# A minibinder against a DUF4911 domain-containing protein

The target is a DUF4911 domain-containing protein from Desulfobacterales.

Target sequence: MQSVLKEYMVDKTKIGFIRFIFEAYEGIAVVTTLEAGTGHIRLAMPPDRQEEVNMVTQALKKDFYFEPR

Starting binder sequence: MSSLKKLSKEELLELAKKIIEEMGEVSEDIKKKYLELVEDFIEKVKNGEIEPTAESVEAIANDHKGYSGASMKIAFRVIIEKLVKLAAAQ

Predicted complex (target, then binder):
């Protein structure tokens, strides 16, 4: 199965919360911390879950710094 | 979601506390607010006021605007989904 990888810059104090959301949200994406000090993360998702992941990232963006890289 | 009805309110709240502790980087005040939302949900399900659906979970999150940002509503949905799965495993 092919995963889609997307990178983001986020509020570094929120990385644990982001993991709780995505990995507990029926595992729609796997979060990898690329650089914790700058809030650089990667989401790995199945191609057919991209719309769901986008809905979540857009909702998080309303509450804290969460931008595509 | 009949699994929610087989456990007592107290049993469901203990499972919810464990789930909420997984939330990393969230203050104790915020964790307490999530537990209040879960308790409200459980009570309404047990008294027959609501059915435990994605729609009813969202409605409860929307009614608690004093806690609300988009991230908090999403986290509440996640907590309930995990609660249902854990309750079913009991």

All structures and binding outcomes here are computed predictions, and none has been measured.

## Binder helix 5 and the loop before it

Variant 1. The starting design, the first reference for comparison, has no reliable placement on the target. What does the binder mutation pair p.Ile79Val/p.Lys85Arg do in helix 5?

Result: Predicted affinity is about the same. The placement remains uncertain, leaving no contacts to interpret. Mutations carry forward only when a variant becomes the reference, and this one does not.

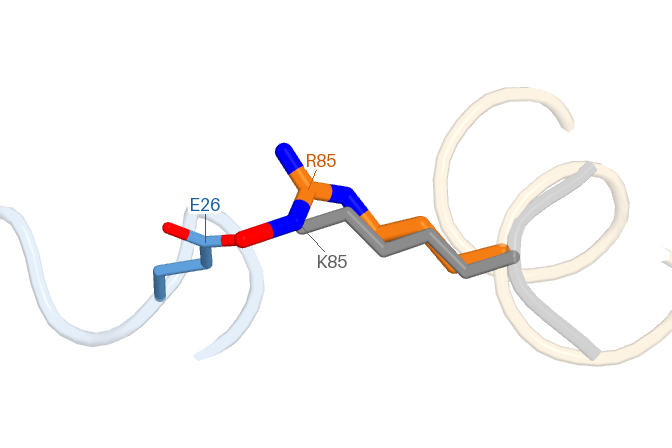
Binder mutation p.Lys85Arg is shown with target Glu26, with the old side chain gray, the new one orange and the target blue. Only one of the repeated predictions is pictured each time, with dashes for its possible hydrogen bonds; only those that persist from model to model count as bonds in the text.

Variant 2. Two other helix 5 residues also lack dependable contacts. How does shortening them with p.Ile74Val/p.Val78Ala affect the design?

Result: This variant is predicted to bind better and becomes the reference. It docks in a defined way, with Val74 making a backbone hydrogen bond to target Tyr25 and Ala78 resting against target Phe20 and Tyr25. Smaller side chains may let the helix approach these rings, though neither mutation is tested alone.

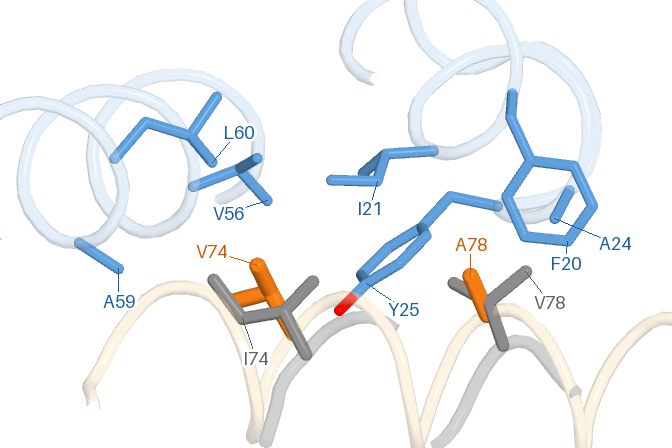
The p.Ile74Val/p.Val78Ala sites appear with target Phe20, Ile21, Tyr25 and Leu60.

Variant 3. Binder Asp29 in helix 3 has no lasting target contact, loop residue Gly69 grazes target Asp63, and Ala70 in helix 5 lies against target Ala59 and Lys62, with a backbone hydrogen bond to Asp63. What follows from p.Asp29Asn/p.Gly69Thr/p.Ala70Glu?

Result: The variant is about level by the score, so the reference stays. All three positions keep their contact patterns, suggesting that position 70 has room for a longer side chain.

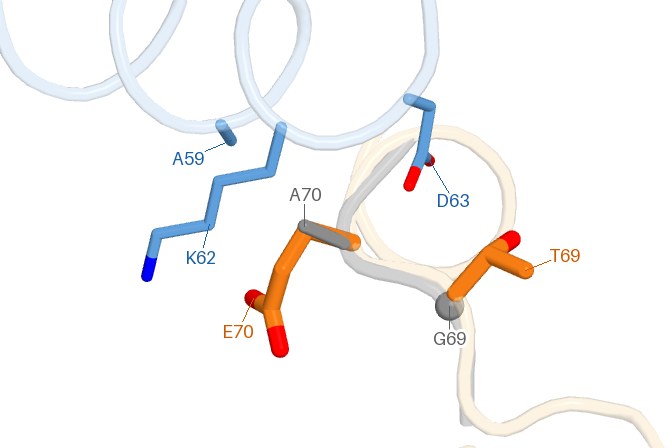
Target Ala59, Lys62 and Asp63 are drawn with p.Gly69Thr/p.Ala70Glu.

Variant 4. In binder helix 5, Arg77 leans on target Tyr25, and Ala78 on target Phe20 and Tyr25. How does p.Arg77Tyr/p.Ala78Val compare?

Result: Predicted affinity is far lower, and the binder loses its defined placement. Restoring the branched valine may crowd the target's rings, although replacing the flexible, charged arginine could also contribute.

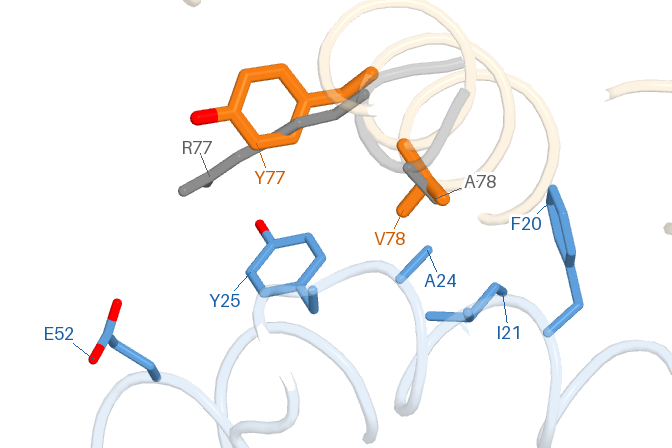
The p.Arg77Tyr/p.Ala78Val sites appear with target Phe20, Tyr25 and Glu52.

## Around target Phe17, Phe20 and Asp63

Variant 5. Binder Glu22 in helix 2 brushes target Phe20. Binder Ser71 in helix 5 nestles against target Phe17, Leu60 and Asp63, hydrogen bonding to Asp63 through backbone and side chain. What does p.Glu22Gly/p.Ser71Asp do?

Result: It is far inferior by the score, with no trustworthy docking. Aspartate at 71 would put a negative charge beside target Asp63 in place of a hydrogen bond donor, and glycine may also loosen helix 2.

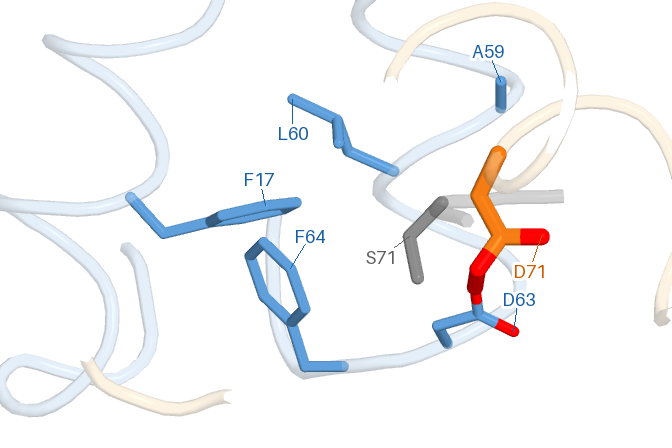
Mutation p.Ser71Asp is shown with target Phe17, Leu60 and Asp63.

Variant 6. Binder loop residue Glu25 touches target Thr13 and hydrogen bonds to the backbone of target Gly16. Binder Ala70 meets target Ala59, Lys62 and Asp63, binder Arg77 meets target Tyr25, and binder Glu81 sits near the like charge of target Glu26. How does p.Glu25Asn/p.Ala70Met/p.Arg77Lys/p.Glu81Asp fare?

Result: The design is predicted to bind worse. Its position on the target becomes uncertain. Lost contacts from binder Glu25 or Arg77 might matter, but the four mutations cannot be separated.

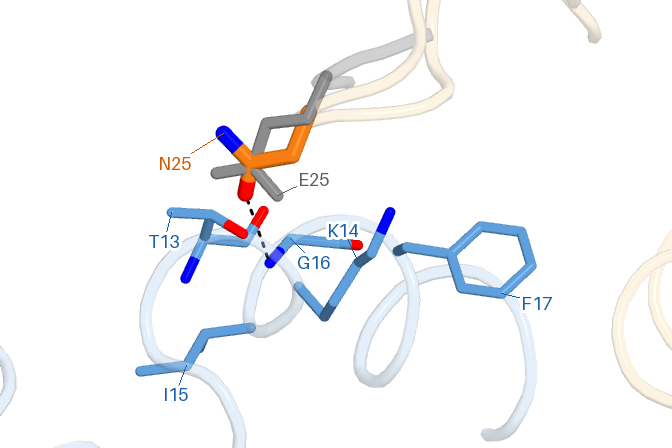
Target Thr13, Gly16 and Phe17 are drawn with p.Glu25Asn.

Variant 7. With binder Glu25 against target Thr13 and Gly16, and binder Ser71 bonded to target Asp63, what is the effect of p.Glu25Trp/p.Ser71Asn?

Result: Predicted affinity is lower, and no dependable complex emerges. Asparagine can donate hydrogen bonds but may be too large for serine's place, while tryptophan could disturb the loop.

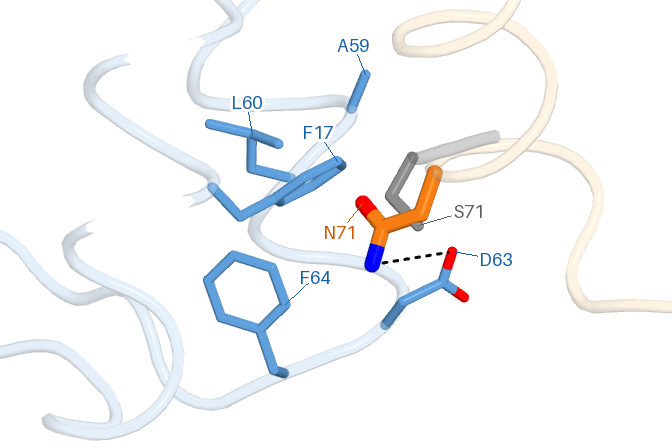
Mutation p.Ser71Asn appears with target Phe17, Leu60 and Asp63.

Variant 8. Binder Glu22 lightly touches target Phe20. In binder helix 5, Met72 skims target Asp63 and Ile79 presses on target Phe20. What comes of p.Glu22Asp/p.Met72Glu/p.Ile79Lys?

Result: This combination is predicted to bind far worse and cannot be placed reliably. Lysine would bring charge to a hydrophobic contact, and binder Glu72 might repel target Asp63.

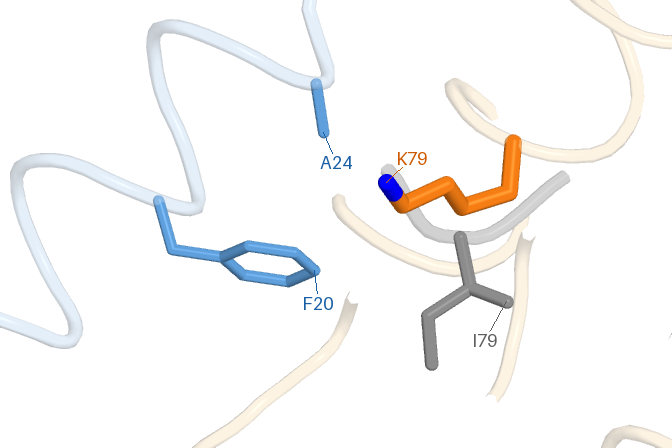
Mutation p.Ile79Lys is shown with target Phe20 and Ala24.

Variant 9. Binder Val74 has a backbone hydrogen bond to target Tyr25, and binder Ala78 sits against target Phe20 and Tyr25. What happens with p.Val74Ser/p.Ala78Met?

Result: By the score, the variant is far inferior. No clear binding mode survives. Methionine may overfill the space beside the rings, while serine gives up valine's nonpolar surface.

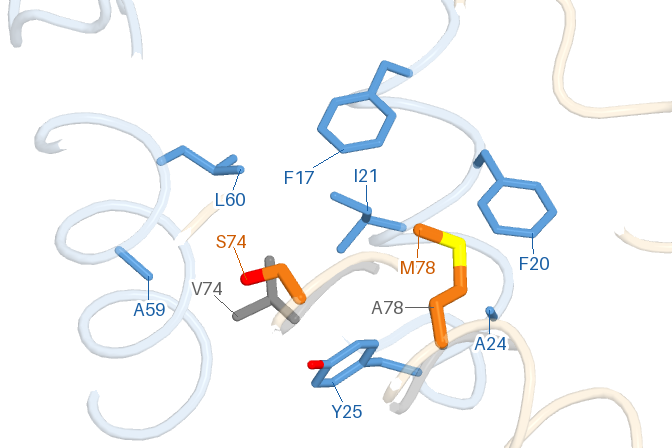
The p.Val74Ser/p.Ala78Met variant is laid onto the reference's pose, with target Phe20, Ile21 and Tyr25.

Variant 10. Binder Ser71 contacts target Phe17, Leu60 and Asp63, and one helical turn later binder Ala75 also meets Phe17. How does p.Ser71Arg/p.Ala75Lys perform?

Result: Predicted affinity is much lower, and the docking is unresolved. Although arginine could in principle pair with target Asp63, two long, charged side chains probably do not fit this close-packed face.

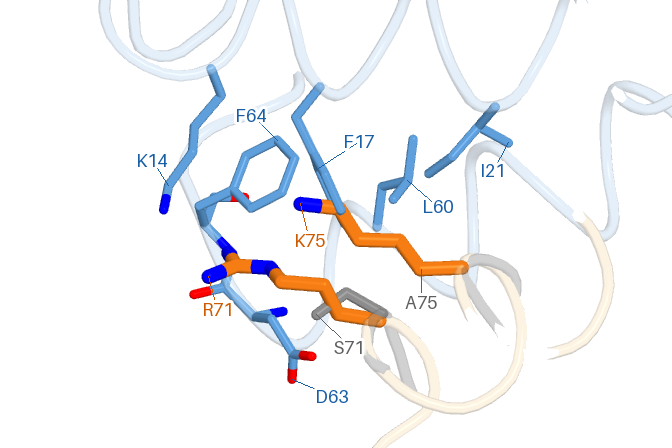
The p.Ser71Arg/p.Ala75Lys variant is overlaid on the reference's pose, with target Phe17, Leu60 and Asp63.

## From target Asp63 to Ala24 and Tyr25

Variant 11. In the binder's loops, Val26 has no consistent target partner and Gly69 only grazes target Asp63. What does p.Val26Ile/p.Gly69Thr change?

Result: The pair is superior by the score and gives a new reference. Thr69 hydrogen bonds to target Asp63, while Ile26 still has no partner. Elsewhere, binder Ala78 gains contact with target Ile21, and binder Glu25 loses its bond to target Gly16. The added hydroxyl may help, but Thr69 makes no such bond in variant 3, so context seems to matter.

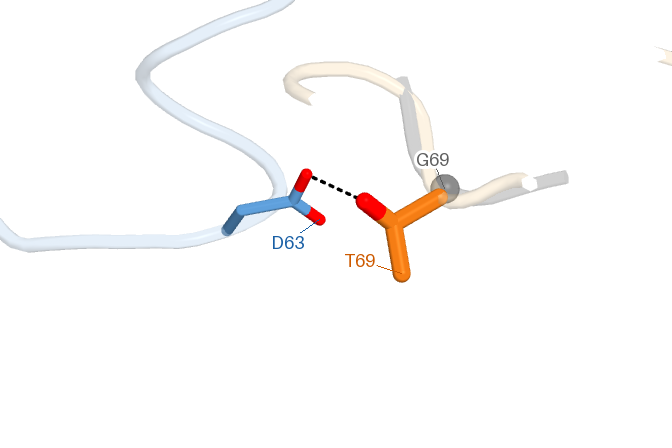
Mutation p.Gly69Thr appears with target Asp63.

Variant 12. Binder Thr69 now bonds to target Asp63, whereas binder Lys85 in helix 5 makes no sustained contact. How does p.Thr69Ser/p.Lys85Arg compare?

Result: Predicted affinity is essentially unchanged, and the reference stands. Ser69 preserves the hydrogen bond, suggesting that either hydroxyl serves. Arg85 lies against target Ala24 and hydrogen bonds to its backbone, without an evident net benefit.

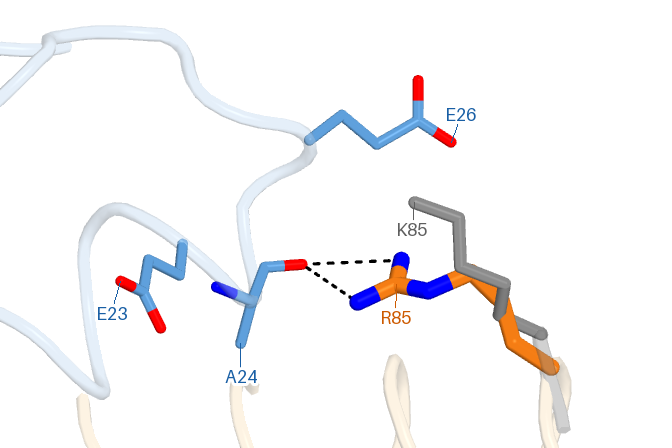
Target Glu23, Ala24 and Glu26 are drawn with p.Lys85Arg.

Variant 13. Binder Thr69 bonds to target Asp63, which binder Met72 brushes, and binder Ala78 fits against target Phe20, Ile21 and Tyr25. What follows from p.Thr69Arg/p.Met72Tyr/p.Ala78Tyr?

Result: The variant is predicted to bind much worse, with no credible placement. All three side chains grow. Crowding at 78 would agree with the valine and methionine variants, though each includes other mutations.

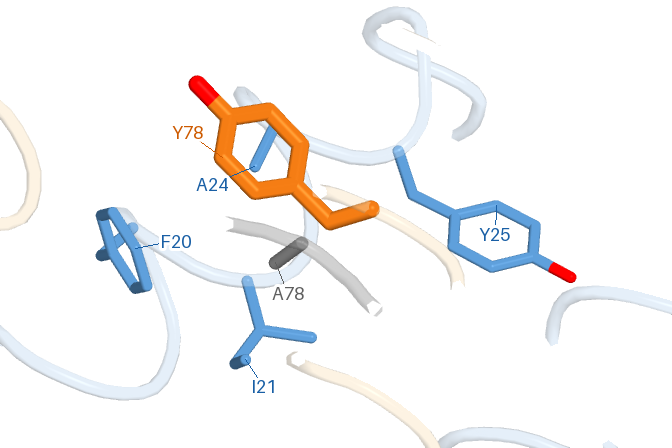
Mutation p.Ala78Tyr is shown with target Phe20, Ile21, Ala24 and Tyr25.

Variant 14. Binder Ala75 rests on target Phe17, and binder Lys85 still lacks a regular partner. What is the effect of p.Ala75Gly/p.Lys85Arg?

Result: Predicted affinity is higher, and both mutations enter the reference. Gly75 just skims target Phe17 and Ile21, and Arg85 again touches target Ala24 and bonds to its backbone. Since earlier variants with Arg85 show no gain, glycine may help by letting the helix settle closer, but it is not tested alone.

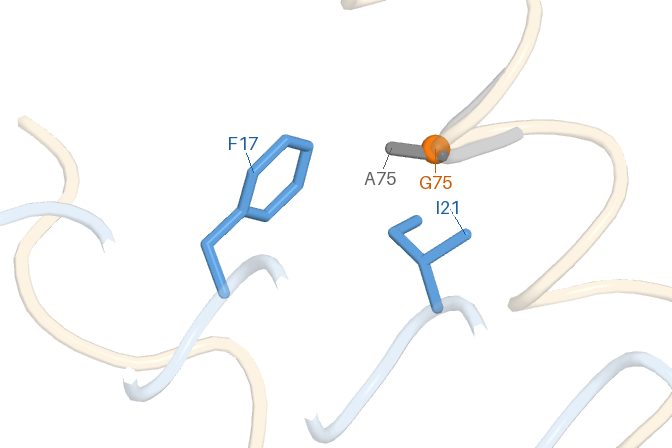
Mutation p.Ala75Gly appears with target Phe17 and Ile21.

Variant 15. Binder Thr69 bonds to target Asp63, binder Ile79 meets target Phe20, and binder Glu81 lies near the similarly negative target Glu26. How does p.Thr69Ser/p.Ile79Val/p.Glu81Leu fare?

Result: It is predicted to bind better and takes over as the reference. Ser69 and Val79 retain the old contacts, while Leu81 settles against target Tyr25. Exchanging charge repulsion for hydrophobic packing is a plausible reason, although the three mutations come together.

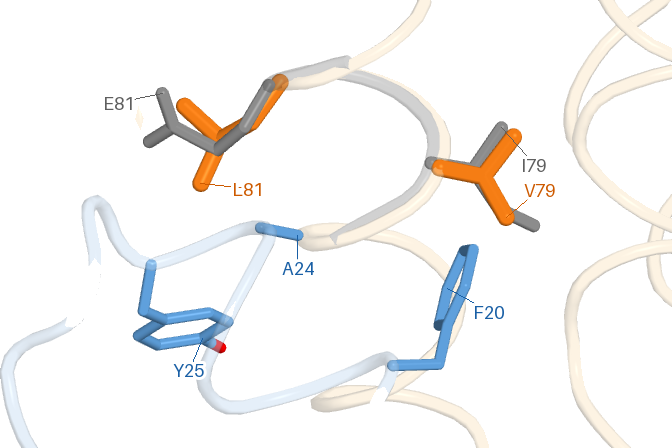
The p.Ile79Val/p.Glu81Leu sites are shown with target Phe20, Ala24 and Tyr25.

## The binder's periphery and the face of helix 5

Variant 16. Binder Ser3 in helix 1, Lys32 in helix 3 and Gly66 in a loop make no lasting target contacts, while Lys82 in helix 5 lies against target Phe20 and Ala24. What does p.Ser3Ala/p.Lys32Glu/p.Gly66Glu/p.Lys82Arg do?

Result: This variant is superior by the score and becomes the reference. The first three positions remain without partners, and Arg82 only brushes target Phe20. The contacts do not explain the gain.

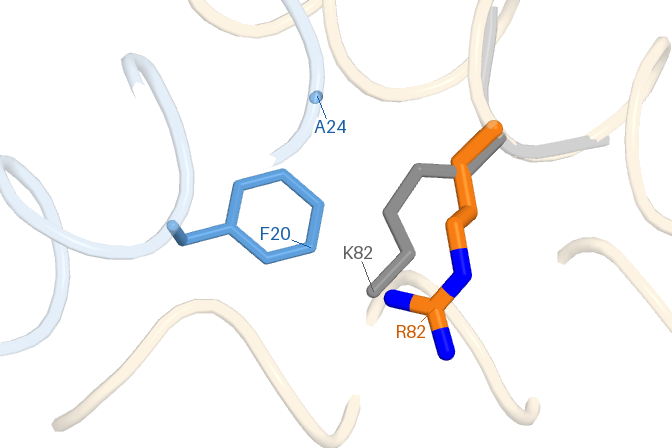
Target Phe20 and Ala24 are drawn with p.Lys82Arg.

Variant 17. Binder Ala70 meets target Ala59 and Lys62 and has a backbone bond to Asp63, while binder Gly75 skims target Phe17 and Ile21. What comes of p.Ala70Ser/p.Gly75Ser?

Result: Predicted affinity is far lower. Ser70 keeps the old contacts and adds a hydrogen bond to the backbone of target Ala59, and Ser75 presses on target Phe17 and Ile21. However, binder Val74 leaves target Ile21 and Tyr25 for Ala59. The serines may shift the helix, and a hydroxyl at 75 may be costly to bury among nonpolar residues.

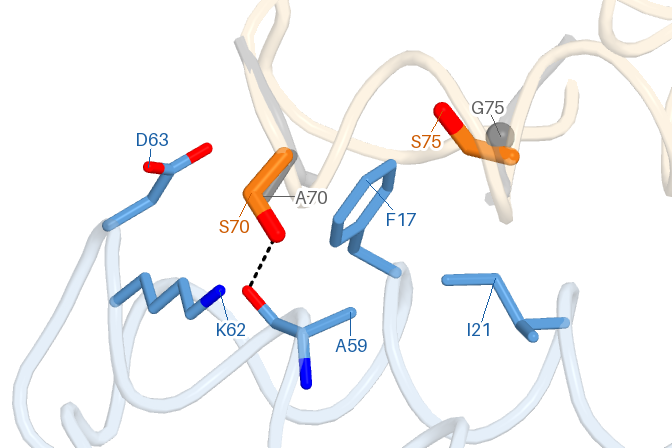
The p.Ala70Ser/p.Gly75Ser sites appear with target Phe17, Ile21, Ala59, Lys62 and Asp63.

Variant 18. Binder Glu22 now rests against target Phe20, and binder Leu81 against target Tyr25. How does p.Glu22Asp/p.Leu81Pro compare?

Result: The design is predicted to bind far worse. Asp22 still meets target Phe20, and binder Arg82 gains packing there, but Pro81 loses target Tyr25 and only grazes target Ala24. Proline lacks the backbone hydrogen that a helix needs, so it may also distort helix 5.

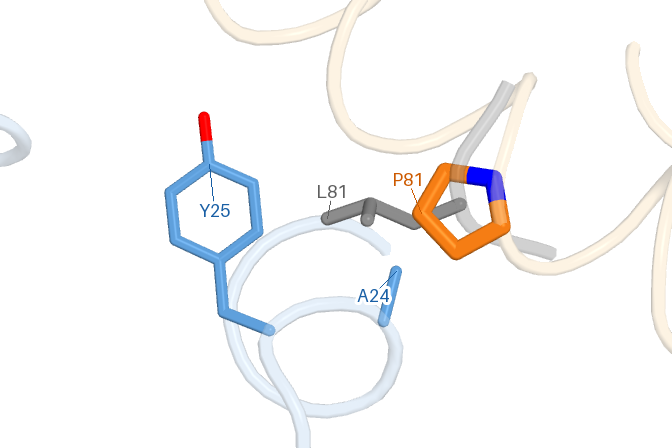
Mutation p.Leu81Pro is shown with target Ala24 and Tyr25.

## The whole interface

The best design is variant 16, which is far superior to the start by the score and has a confidently predicted interface. It accumulates the mutations of variants 2, 11, 14, 15 and 16, with serine superseding threonine at 69.

Final binder sequence: MSALKKLSKEELLELAKKIIEEMGEISEDIKEKYLELVEDFIEKVKNGEIEPTAESVEAIANDHKEYSSASMKVGFRAVILRLVRLAAAQ

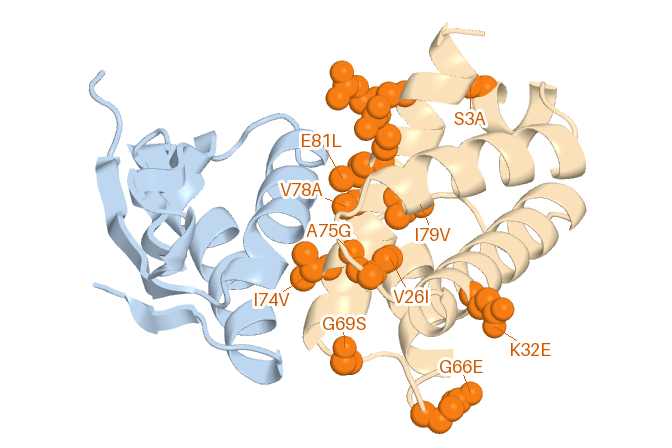
The final complex shows the target in pale blue and the binder in pale orange, with side chains that differ from the start as orange spheres.

The predictions favor a binder helix lying close against the target's hydrophobic Phe17, Phe20, Ile21 and Tyr25. Small binder residues suit the center: valine at 74, glycine at 75 and alanine at 78. Around them, binder Val79 covers target Phe20, and binder Leu81 covers target Tyr25. Binder Arg77 also meets that tyrosine and forms a salt bridge with target Glu52. From helix 2 and the following loop, binder Ile19, Glu22 and Met23 add packing on target Phe20, with the methionine also reaching target Phe17.

The favored polar anchor is target Asp63. It takes hydrogen bonds from a binder serine or threonine at 69, the backbone at 70 and 71, and the side chain of Ser71, while binder Ala70 rests on target Ala59 and Lys62.

The predictions disfavor variants with larger or charged residues at binder position 71, serine or lysine at 75, anything bulkier than alanine at 78, lysine at 79 or proline at 81. Each warning comes from combined mutations, but together they point to a compact, intact helix with a nonpolar center and small hydrogen bond donors beside target Asp63.